# Side-chain replacements in a minibinder against a bacterial sugar phosphate isomerase/epimerase family protein

Target sequence: MRELNLGLVIETGARYLLDPRQKHEPTLLAPSATGRARRVEFLTRCLDVCAACQGETVSFWAGVPQPGVEKNQAWDWLLEGAHQVAAAAHERGVVASLEPEPGMLVETVDDYLRLQAAVPSLRLALDTGHLLVTEEREPAAAVREFAAQIGTVALEDMRRGVHEHLPFGEGDMDVPAVLQALHAIRFSGLVCVEMSRESPRAHLMIPQALAYLRQAERQLPTA

Starting binder, 64 residues: MLSVNLFEDGGRYLVVIEASLDDDEPALRILIDIEDPFDPEARELIRRAIREMKDLYEDYVRRR

Here is the predicted structure of the unmutated complex.
């Protein structure tokens, strides 16, 4: 098994999979208990897959409260669902990682810390591009600050304050600084590359992104 | 739709398994980082991940 030192990560966008009429619903913040339970079931099935494949983590997000849901109520539902997901992950010997997402209930890494205080076993799925959007932290600084909590890292390029994916090198991401930070904390997990806006060209963009990242890695200290 | 792609970078390989219901982003994505895709254990893992993803995806498509 040593030669299978695996980075296996599951990303759970759902995107109509749970409801053909609604892209992301039901979420952990759905007004109905049945809806929230369906999201927990889905994430639990993803945890089953992760466990069956000896994967590192399942990445999930909190969701957006429906109109009329008070923020405190949404947090209470989130905590209930997050405890259930964490319990399911523990039972399977896998890690669940929560991704802060611009526009969602858990938007910032400070929101993640609030959640982690109540659900200590949840790790952080850190999308470095989202940090450019929220401008809450420099991406490399966040990698260092959250070294103990990171379950997985997503690397993508964006302009500051704009939630729009760009090809590497065309946005504001300091890729060498992020890679240096990951090296400094001795991160051994999978670094995921997000190419969603470029999906029709993914077969071209992924090799280009890997080449760019490889060049940036050559700037890292050898010892 | 289910897709599997293999990418090579610096002597390592990235396997990307995606299940999609629209043209924008996948509903599910499994990312696997391996040293040798021809190693029997790595090949068995990839095969298992594809099967598990397919079973989960098809189950939810059927039930929605």
């Amino acid at each position: 098994m040593r030669e299978l030192n695996l980075g296996l990560v599951i990303e759970t966008g759902a995107r109509y999979l749970l409801d053909p009429r609604q892209k992301h619903e039901p979420t952990l913040l759905a007004p109905s208990a049945t809806g929230r339970a369906r999201r927990v079931e889905f994430l639990t099935r993803c945890l089953d897959v992760c466990a069956a494949c000896q994967g590192e983590t399942v990445s999930f997000w909190a969701g957006v409260p429906q109109p009329g849901v008070e923020k405190n109520q949404a947090w209470d539902w989130l905590l209930e669902g997050a405890h259930q997901v964490a319990a399911a992950a523990h039972e399977r010997g896998v890690v669940a990682s929560l991704e802060p997402e611009p526009g969602m209930l858990v938007e910032t890494v400070d929101d993640y810390l609030r959640l982690q205080a109540a659900v200590p076993s949840l790790r952080l799925a850190l999308d470095t591009g989202h940090l450019l959007v929220t401008e809450e932290r420099e991406p490399a600084a966040a990698v260092r600050e959250f070294a103990a909590q990171i379950g997985t890292v997503a690397l993508e390029d964006m302009r500051r304050g704009v939630h729009e994916h760009l090809p590497f090198g065309e946005g504001d991401m300091d890729v060498p600084a992020v890679l240096q930070a990951l090296h400094a904390i001795r991160f051994s997990g999978l670094v995921c590359v997000e190419m969603s806006r470029e999906s029709p060209r993914a077969h071209l963009m992924i090799p280009q992104a890997l080449a760019y990242l490889r060049q940036a890695e050559r700037q890292l200290p050898t010892a | 739709m289910l897709s599997v792609n293999l990418f090579e970078d610096g002597g390592r390989y990235l396997v990307v398994i995606e299940a999609s219901l629209d043209d924008d982003e996948p509903a599910l994505r499994i990312l696997i980082d391996i040293e040798d895709p021809f190693d029997p254990e790595a090949r068995e893992l990839i095969r298992r991940a594809i099967r598990e993803m397919k079973d989960l995806y098809e189950d939810y498509v059927r039930r929605r």

The site centred on the target strand from Gly7 to Thr12, which paired with the binder's third strand. Binder loop residues met the adjoining target loop at Arg15, Tyr16 and Leu17. The binder's helix lay along the target helix spanning Arg38 to Cys53, and its first strand reached target Ile206, Pro207, Leu210 and Arg214.

All structures and outcomes here came from computational prediction, and none was measured in a lab.

## 1. L28Y

Against the starting design, the L28Y variant lost heavily on predicted affinity. Binder Leu28, on the third strand, had nestled among target Thr12, Leu17 and Phe42. With tyrosine, the binder could not be placed reliably, perhaps because the larger, hydroxyl-bearing ring did not fit this mostly nonpolar space. The starting design remained the current lead.

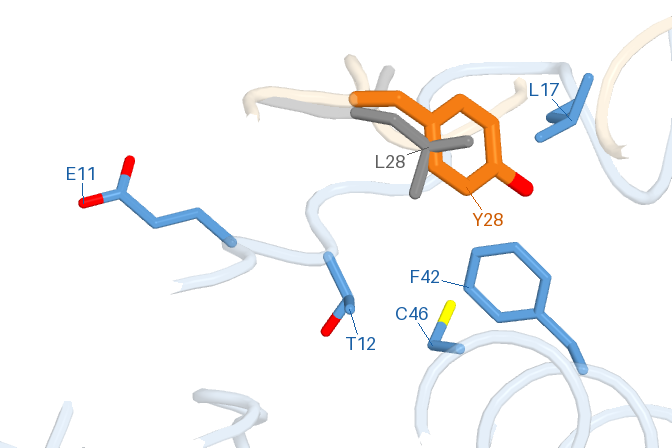
L28Y laid onto the earlier pose near target Thr12, Leu17 and Phe42, with the old side chain gray, the new one orange and target residues blue. Here and below, any dashes link polar atoms that lie close in one sampled model; a bond that most other predictions lack is treated as absent in the text.

## 2. I32V+R64N

In the model, I32V+R64N appeared to leave the binder worse at binding. On the third strand, the smaller Val32 still touched target Leu8. The binder's terminal Asn64 kept contact with target Pro20 and added a hydrogen bond to the Leu17 backbone, while binder Glu25 lost its backbone hydrogen bond to target Arg15. Neither replacement could be blamed alone, and both were dropped.

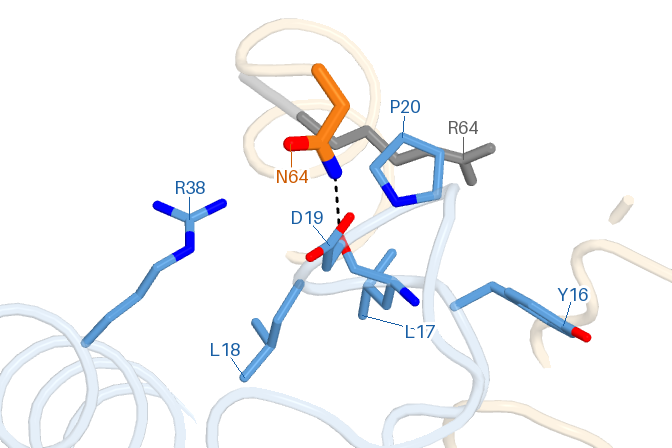
R64N beside target Leu17 and Pro20.

## 3. Y60F

The binder received Y60F, and the predicted outcome was an improvement. Tyr60, on the binder's helix, had touched target Leu17, Leu18, Arg38 and Phe42 and hydrogen-bonded to Glu41 and the Phe42 backbone. Phenylalanine gave up those bonds but kept the other contacts and rested against target Glu41 and Arg45. The hydroxyl's bonds may not have repaid the cost of removing it from water. This variant became the current lead.

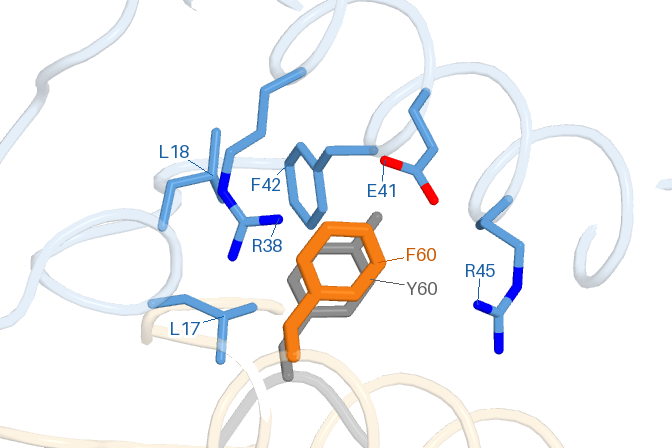
Y60F among target Leu17, Leu18, Glu41 and Phe42.

## 4. D9N+D55E

With D9N+D55E, predicted binding stayed about where it was. On the binder's first strand, Asn9 traded a salt bridge with target Arg214 for a hydrogen bond and still touched Leu210, suggesting that the charge was dispensable. Binder helix position 55 only grazed target Arg45 with either side chain. The pair was not kept.

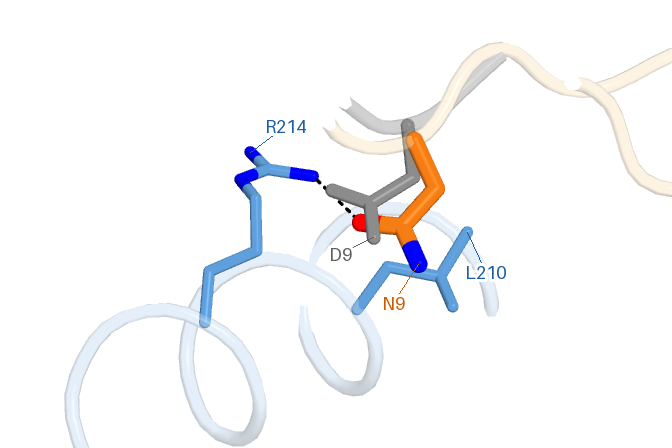
D9N beside target Leu210 and Arg214.

## 5. D9Q+A27G+R48A

Against the current lead, D9Q+A27G+R48A lost by a wide margin on computed affinity. Binder Gln9 no longer engaged target Arg214. Binder Gly27 kept its backbone bonds to target Gly13 and Ala14 but lacked the methyl group that had met Ala14 and Leu17. On the binder's helix, Ala48 lost the arginine's contacts with target Ala52 and Cys53. Any of these losses could have contributed.

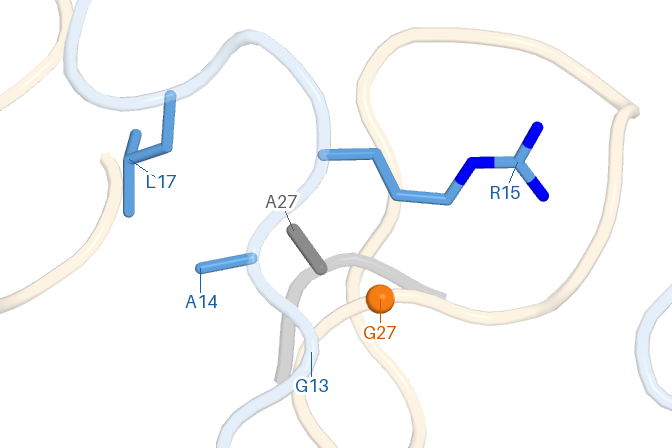
A27G beside target Gly13, Ala14 and Leu17.

## 6. D9E+I30V+D59L

D9E+I30V+D59L appeared to leave the modelled binder far worse at binding. Previously, binder Asp9 and Asp59 had formed salt bridges with target Arg214 and Arg45, respectively, and binder Ile30 had lain against target Leu8 and Ile10. No dependable bound arrangement emerged, so thinner strand packing and a missing helix salt bridge were only possible explanations.

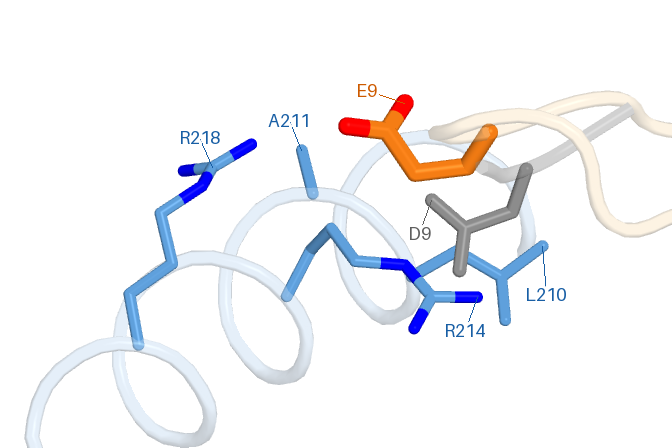
D9E near target Leu210 and Arg214.

## 7. E8S+D22A+R29Y

The replacements E8S+D22A+R29Y brought a steep decline in predicted binding. Binder Ser8 lost a marginal contact with target Leu210, and binder Ala22 lost the salt bridge to target Arg15 and the contact with Tyr16. Binder Arg29 had held target Glu11 through both backbone and charge. Tyr29 paired with target Val9 instead, and binder Leu31 with target Gly7, suggesting that the strand had slipped by two residues.

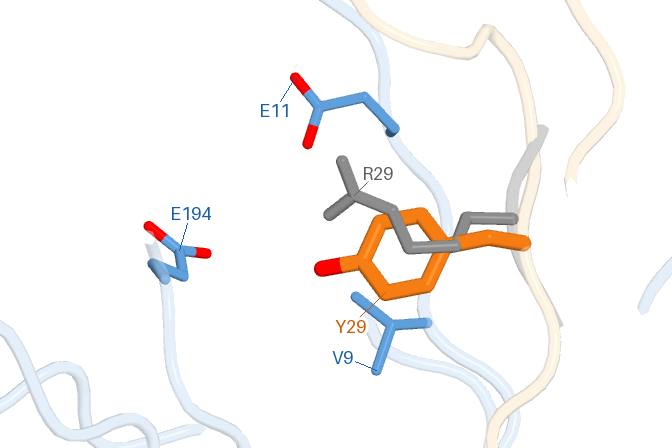
R29Y with target Val9, Glu11 and Glu194.

## 8. E35S

When it came to E35S, modelled binding got worse. Glu35, in the loop after the binder's third strand, had hydrogen-bonded to target Asn5. Serine made no lasting contact, probably because it was too short. The current lead still carried only Y60F.

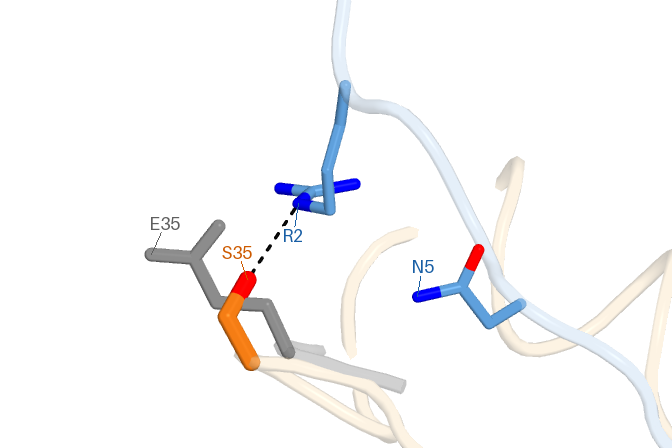
E35S near target Arg2 and Asn5.

## 9. L21V

The L21V variant tied with the current lead on predicted affinity. Valine in this binder loop touched target Tyr16 and Leu17 as leucine had, so a smaller nonpolar side chain seemed sufficient. It was not carried forward.

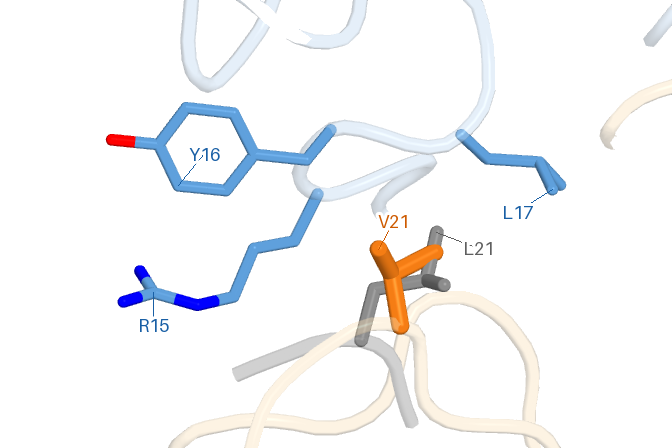
L21V beside target Tyr16 and Leu17.

## 10. D9N+L28I

In the model, D9N+L28I appeared to make the binder better at binding. Binder Asn9 again replaced the salt bridge to target Arg214 with a hydrogen bond. In the current lead, binder Leu28 had touched target Ile10 and Thr12, whereas Ile28 reached Leu17 and Phe42. Isoleucine's branched shape suits strands and may have fitted this patch better, although it was never tried alone. Both replacements entered the current lead.

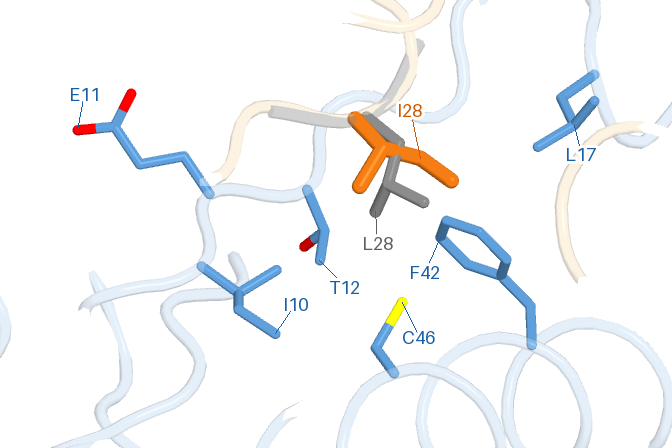
L28I among target Ile10, Thr12, Leu17 and Phe42.

## 11. E35P

The binder received E35P, with essentially no change in expected binding. Its loop lost the hydrogen bond to target Asn5, but proline settled against target Leu6, which may have compensated in a way serine could not. The current lead kept Glu35.

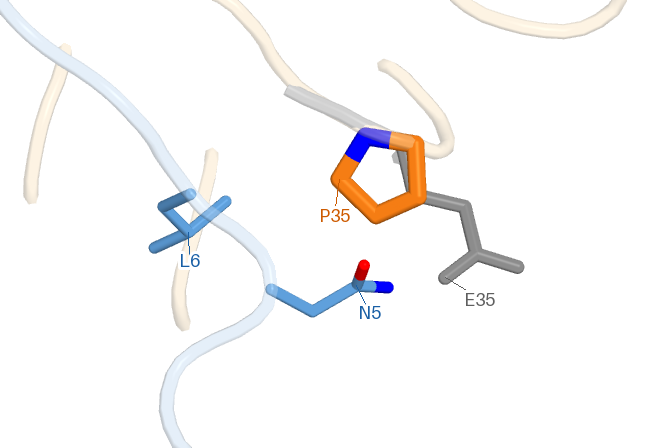
E35P beside target Asn5 and Leu6.

## 12. L21V

With L21V on the updated lead, predicted binding stayed level. Binder Val21 preserved the contacts with target Tyr16 and Leu17. Extra contacts from binder Arg64 to target Leu17 and Leu18 brought no evident benefit, and Leu21 stayed.

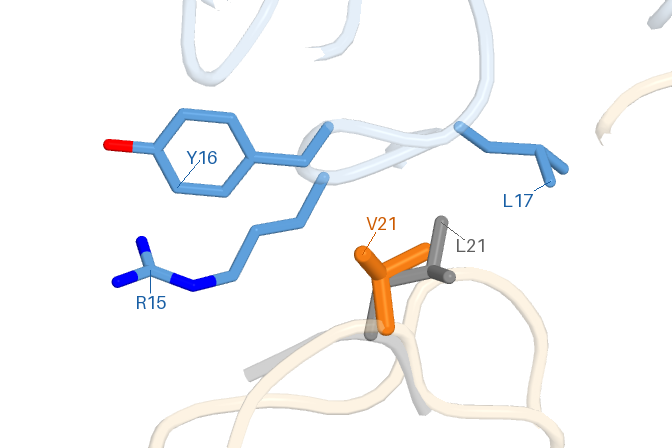
L21V near target Arg15, Tyr16 and Leu17.

## 13. E35R

Against the current lead, the E35R variant lost on predicted affinity. Arginine only brushed target Asn5, to which glutamate had hydrogen-bonded. As with serine, the binder seemed to give up a contact without gaining a substitute.

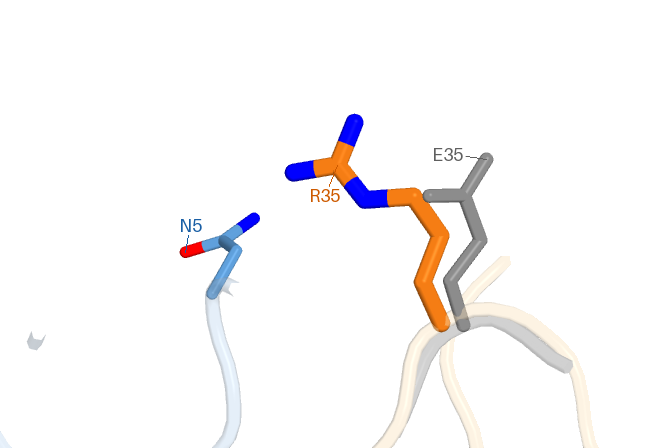
E35R beside target Asn5.

## 14. R12P+E25Y

In the model, R12P+E25Y appeared to leave the binder much worse at binding. Arg12, on its second strand, had hydrogen-bonded to the backbone of target Asn5, and its loop residue Glu25 had engaged target Arg15. The variant's position on the target was uncertain. Proline may have disrupted the strand, or tyrosine may have suited Arg15 less well than an acid did.

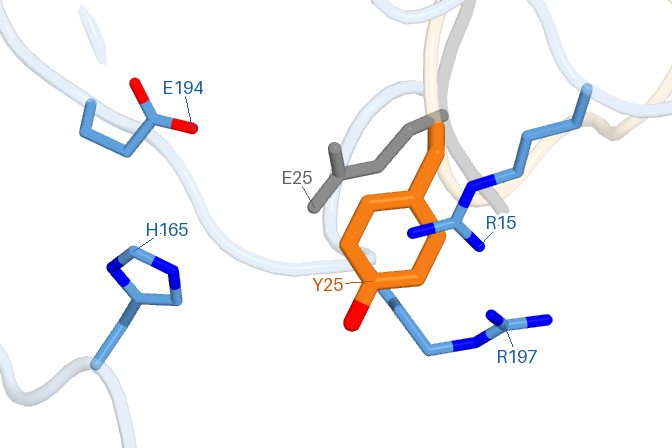
E25Y near target Arg15, Glu194 and Arg197.

## 15. I32H

The replacement I32H produced a large decline in computed binding. Binder Ile32 had rested against target Leu8 along the paired strands, and with histidine no trustworthy complex was predicted. A polar ring was plausibly a poor partner for that leucine.

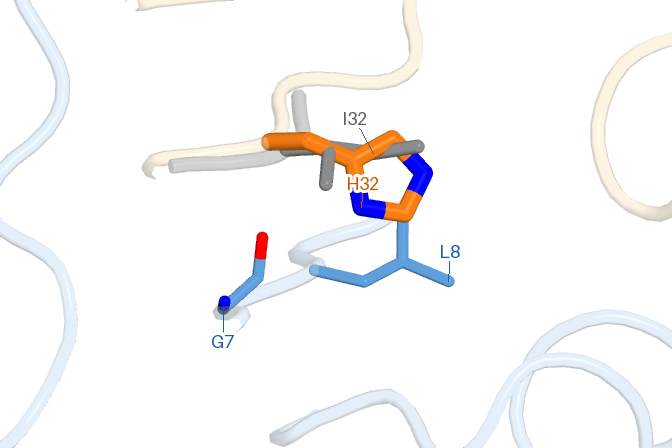
I32H beside target Gly7 and Leu8.

## 16. L6I+E35P+M53L

When it came to L6I+E35P+M53L, predicted binding got better. Binder Pro35 leaned against target Asn5 in place of the hydrogen bond. Before and after, binder strand position 6 had no stable target contact, and helix position 53 only skimmed target Val49. E35P alone had tied, and the contacts did not explain the gain. All three replacements joined the current lead.

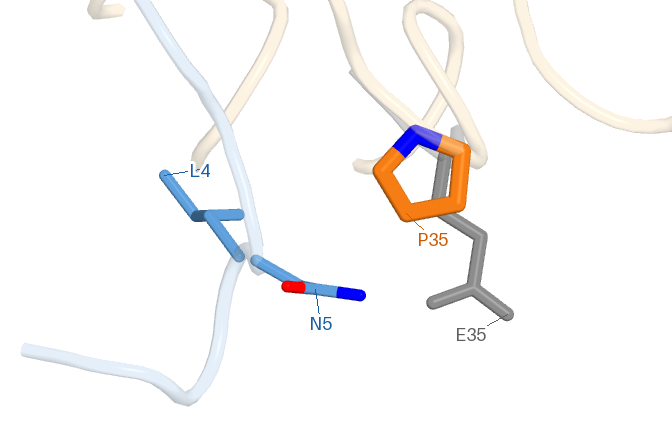
E35P beside target Leu4 and Asn5.

## 17. L21V

Against this lead, the L21V variant tied on modelled affinity. Binder Val21 still met target Tyr16 and Leu17, while binder Glu25 lost its salt bridge to target Arg15 at no apparent cost. The current lead was unchanged.

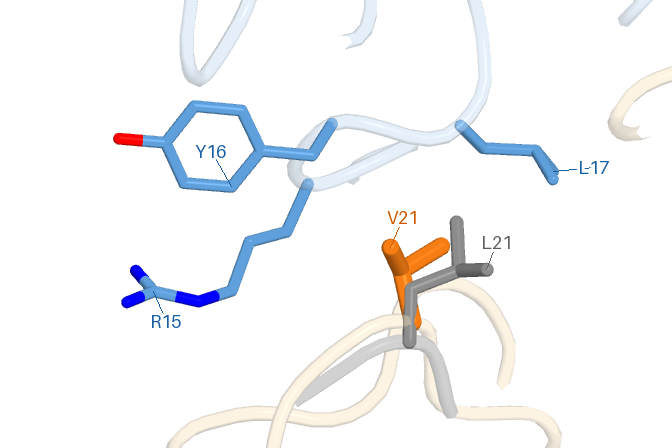
L21V alongside target Arg15, Tyr16 and Leu17.

## 18. F7I+L21F+F60Y

F7I+L21F+F60Y appeared to leave the modelled binder worse at binding. Binder Ile7 kept target Ile206 but lost Pro207, and binder Phe21 retained target Tyr16 and Leu17. Binder Tyr60 regained its hydrogen bonds but lost contact with target Arg38 and Arg45. The decline agreed with the earlier preference for Phe60, though the other replacements could have contributed. None was kept.

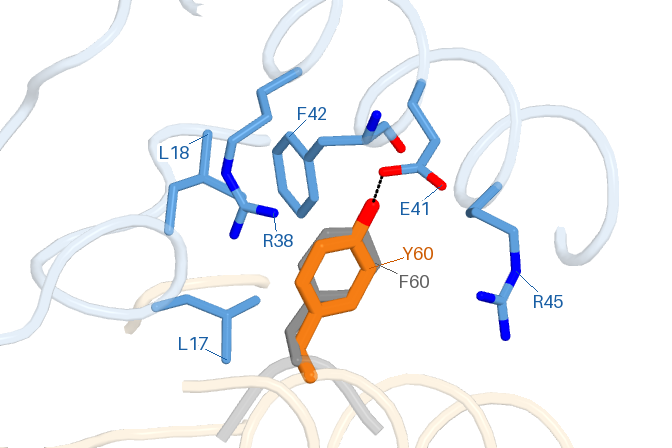
F60Y among target Arg38, Glu41, Phe42 and Arg45.

## The best design

Variant 16 was the best overall, with far better predicted binding than the start. It carried L6I+D9N+L28I+E35P+M53L+Y60F.

Final sequence: MLSVNIFENGGRYLVVIEASLDDDEPAIRILIDIPDPFDPEARELIRRAIRELKDLYEDFVRRR

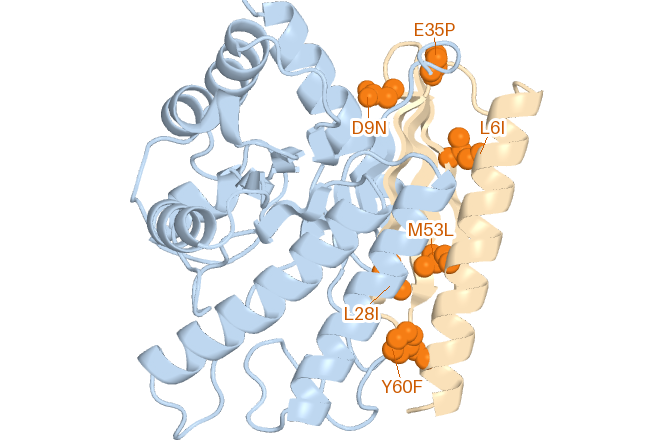
The final complex, with the target pale blue, the binder pale orange and side chains that differ from the start as orange spheres.

## What the predictions favored

The predictions favored a binder strand paired with the target backbone through positions 27, 29, 31 and 33. Along it, the best design had compact nonpolar side chains: Ala27 by target Ala14, Ile28 by Leu17 and Phe42, and Ile30 and Ile32 by Leu8. Its Arg29 faced target Glu11, and its acidic loop residues 22, 24 and 25 surrounded target Arg15.

On the binder's helix, phenylalanine was preferred to tyrosine at 60, while Leu45 and Leu56 supplied nonpolar contacts that were never varied. Binder position 21 accepted leucine or valine, position 9 appeared to accept aspartate or asparagine, and position 35 did better with glutamate or proline than with serine or arginine.

The clearest things to avoid were polar rings in the binder's pairing strand, namely tyrosine at 28 and histidine at 32. Combinations that included Gly27, Tyr29, Val30 or Pro12 were also strongly disfavored, although their individual effects remained unresolved.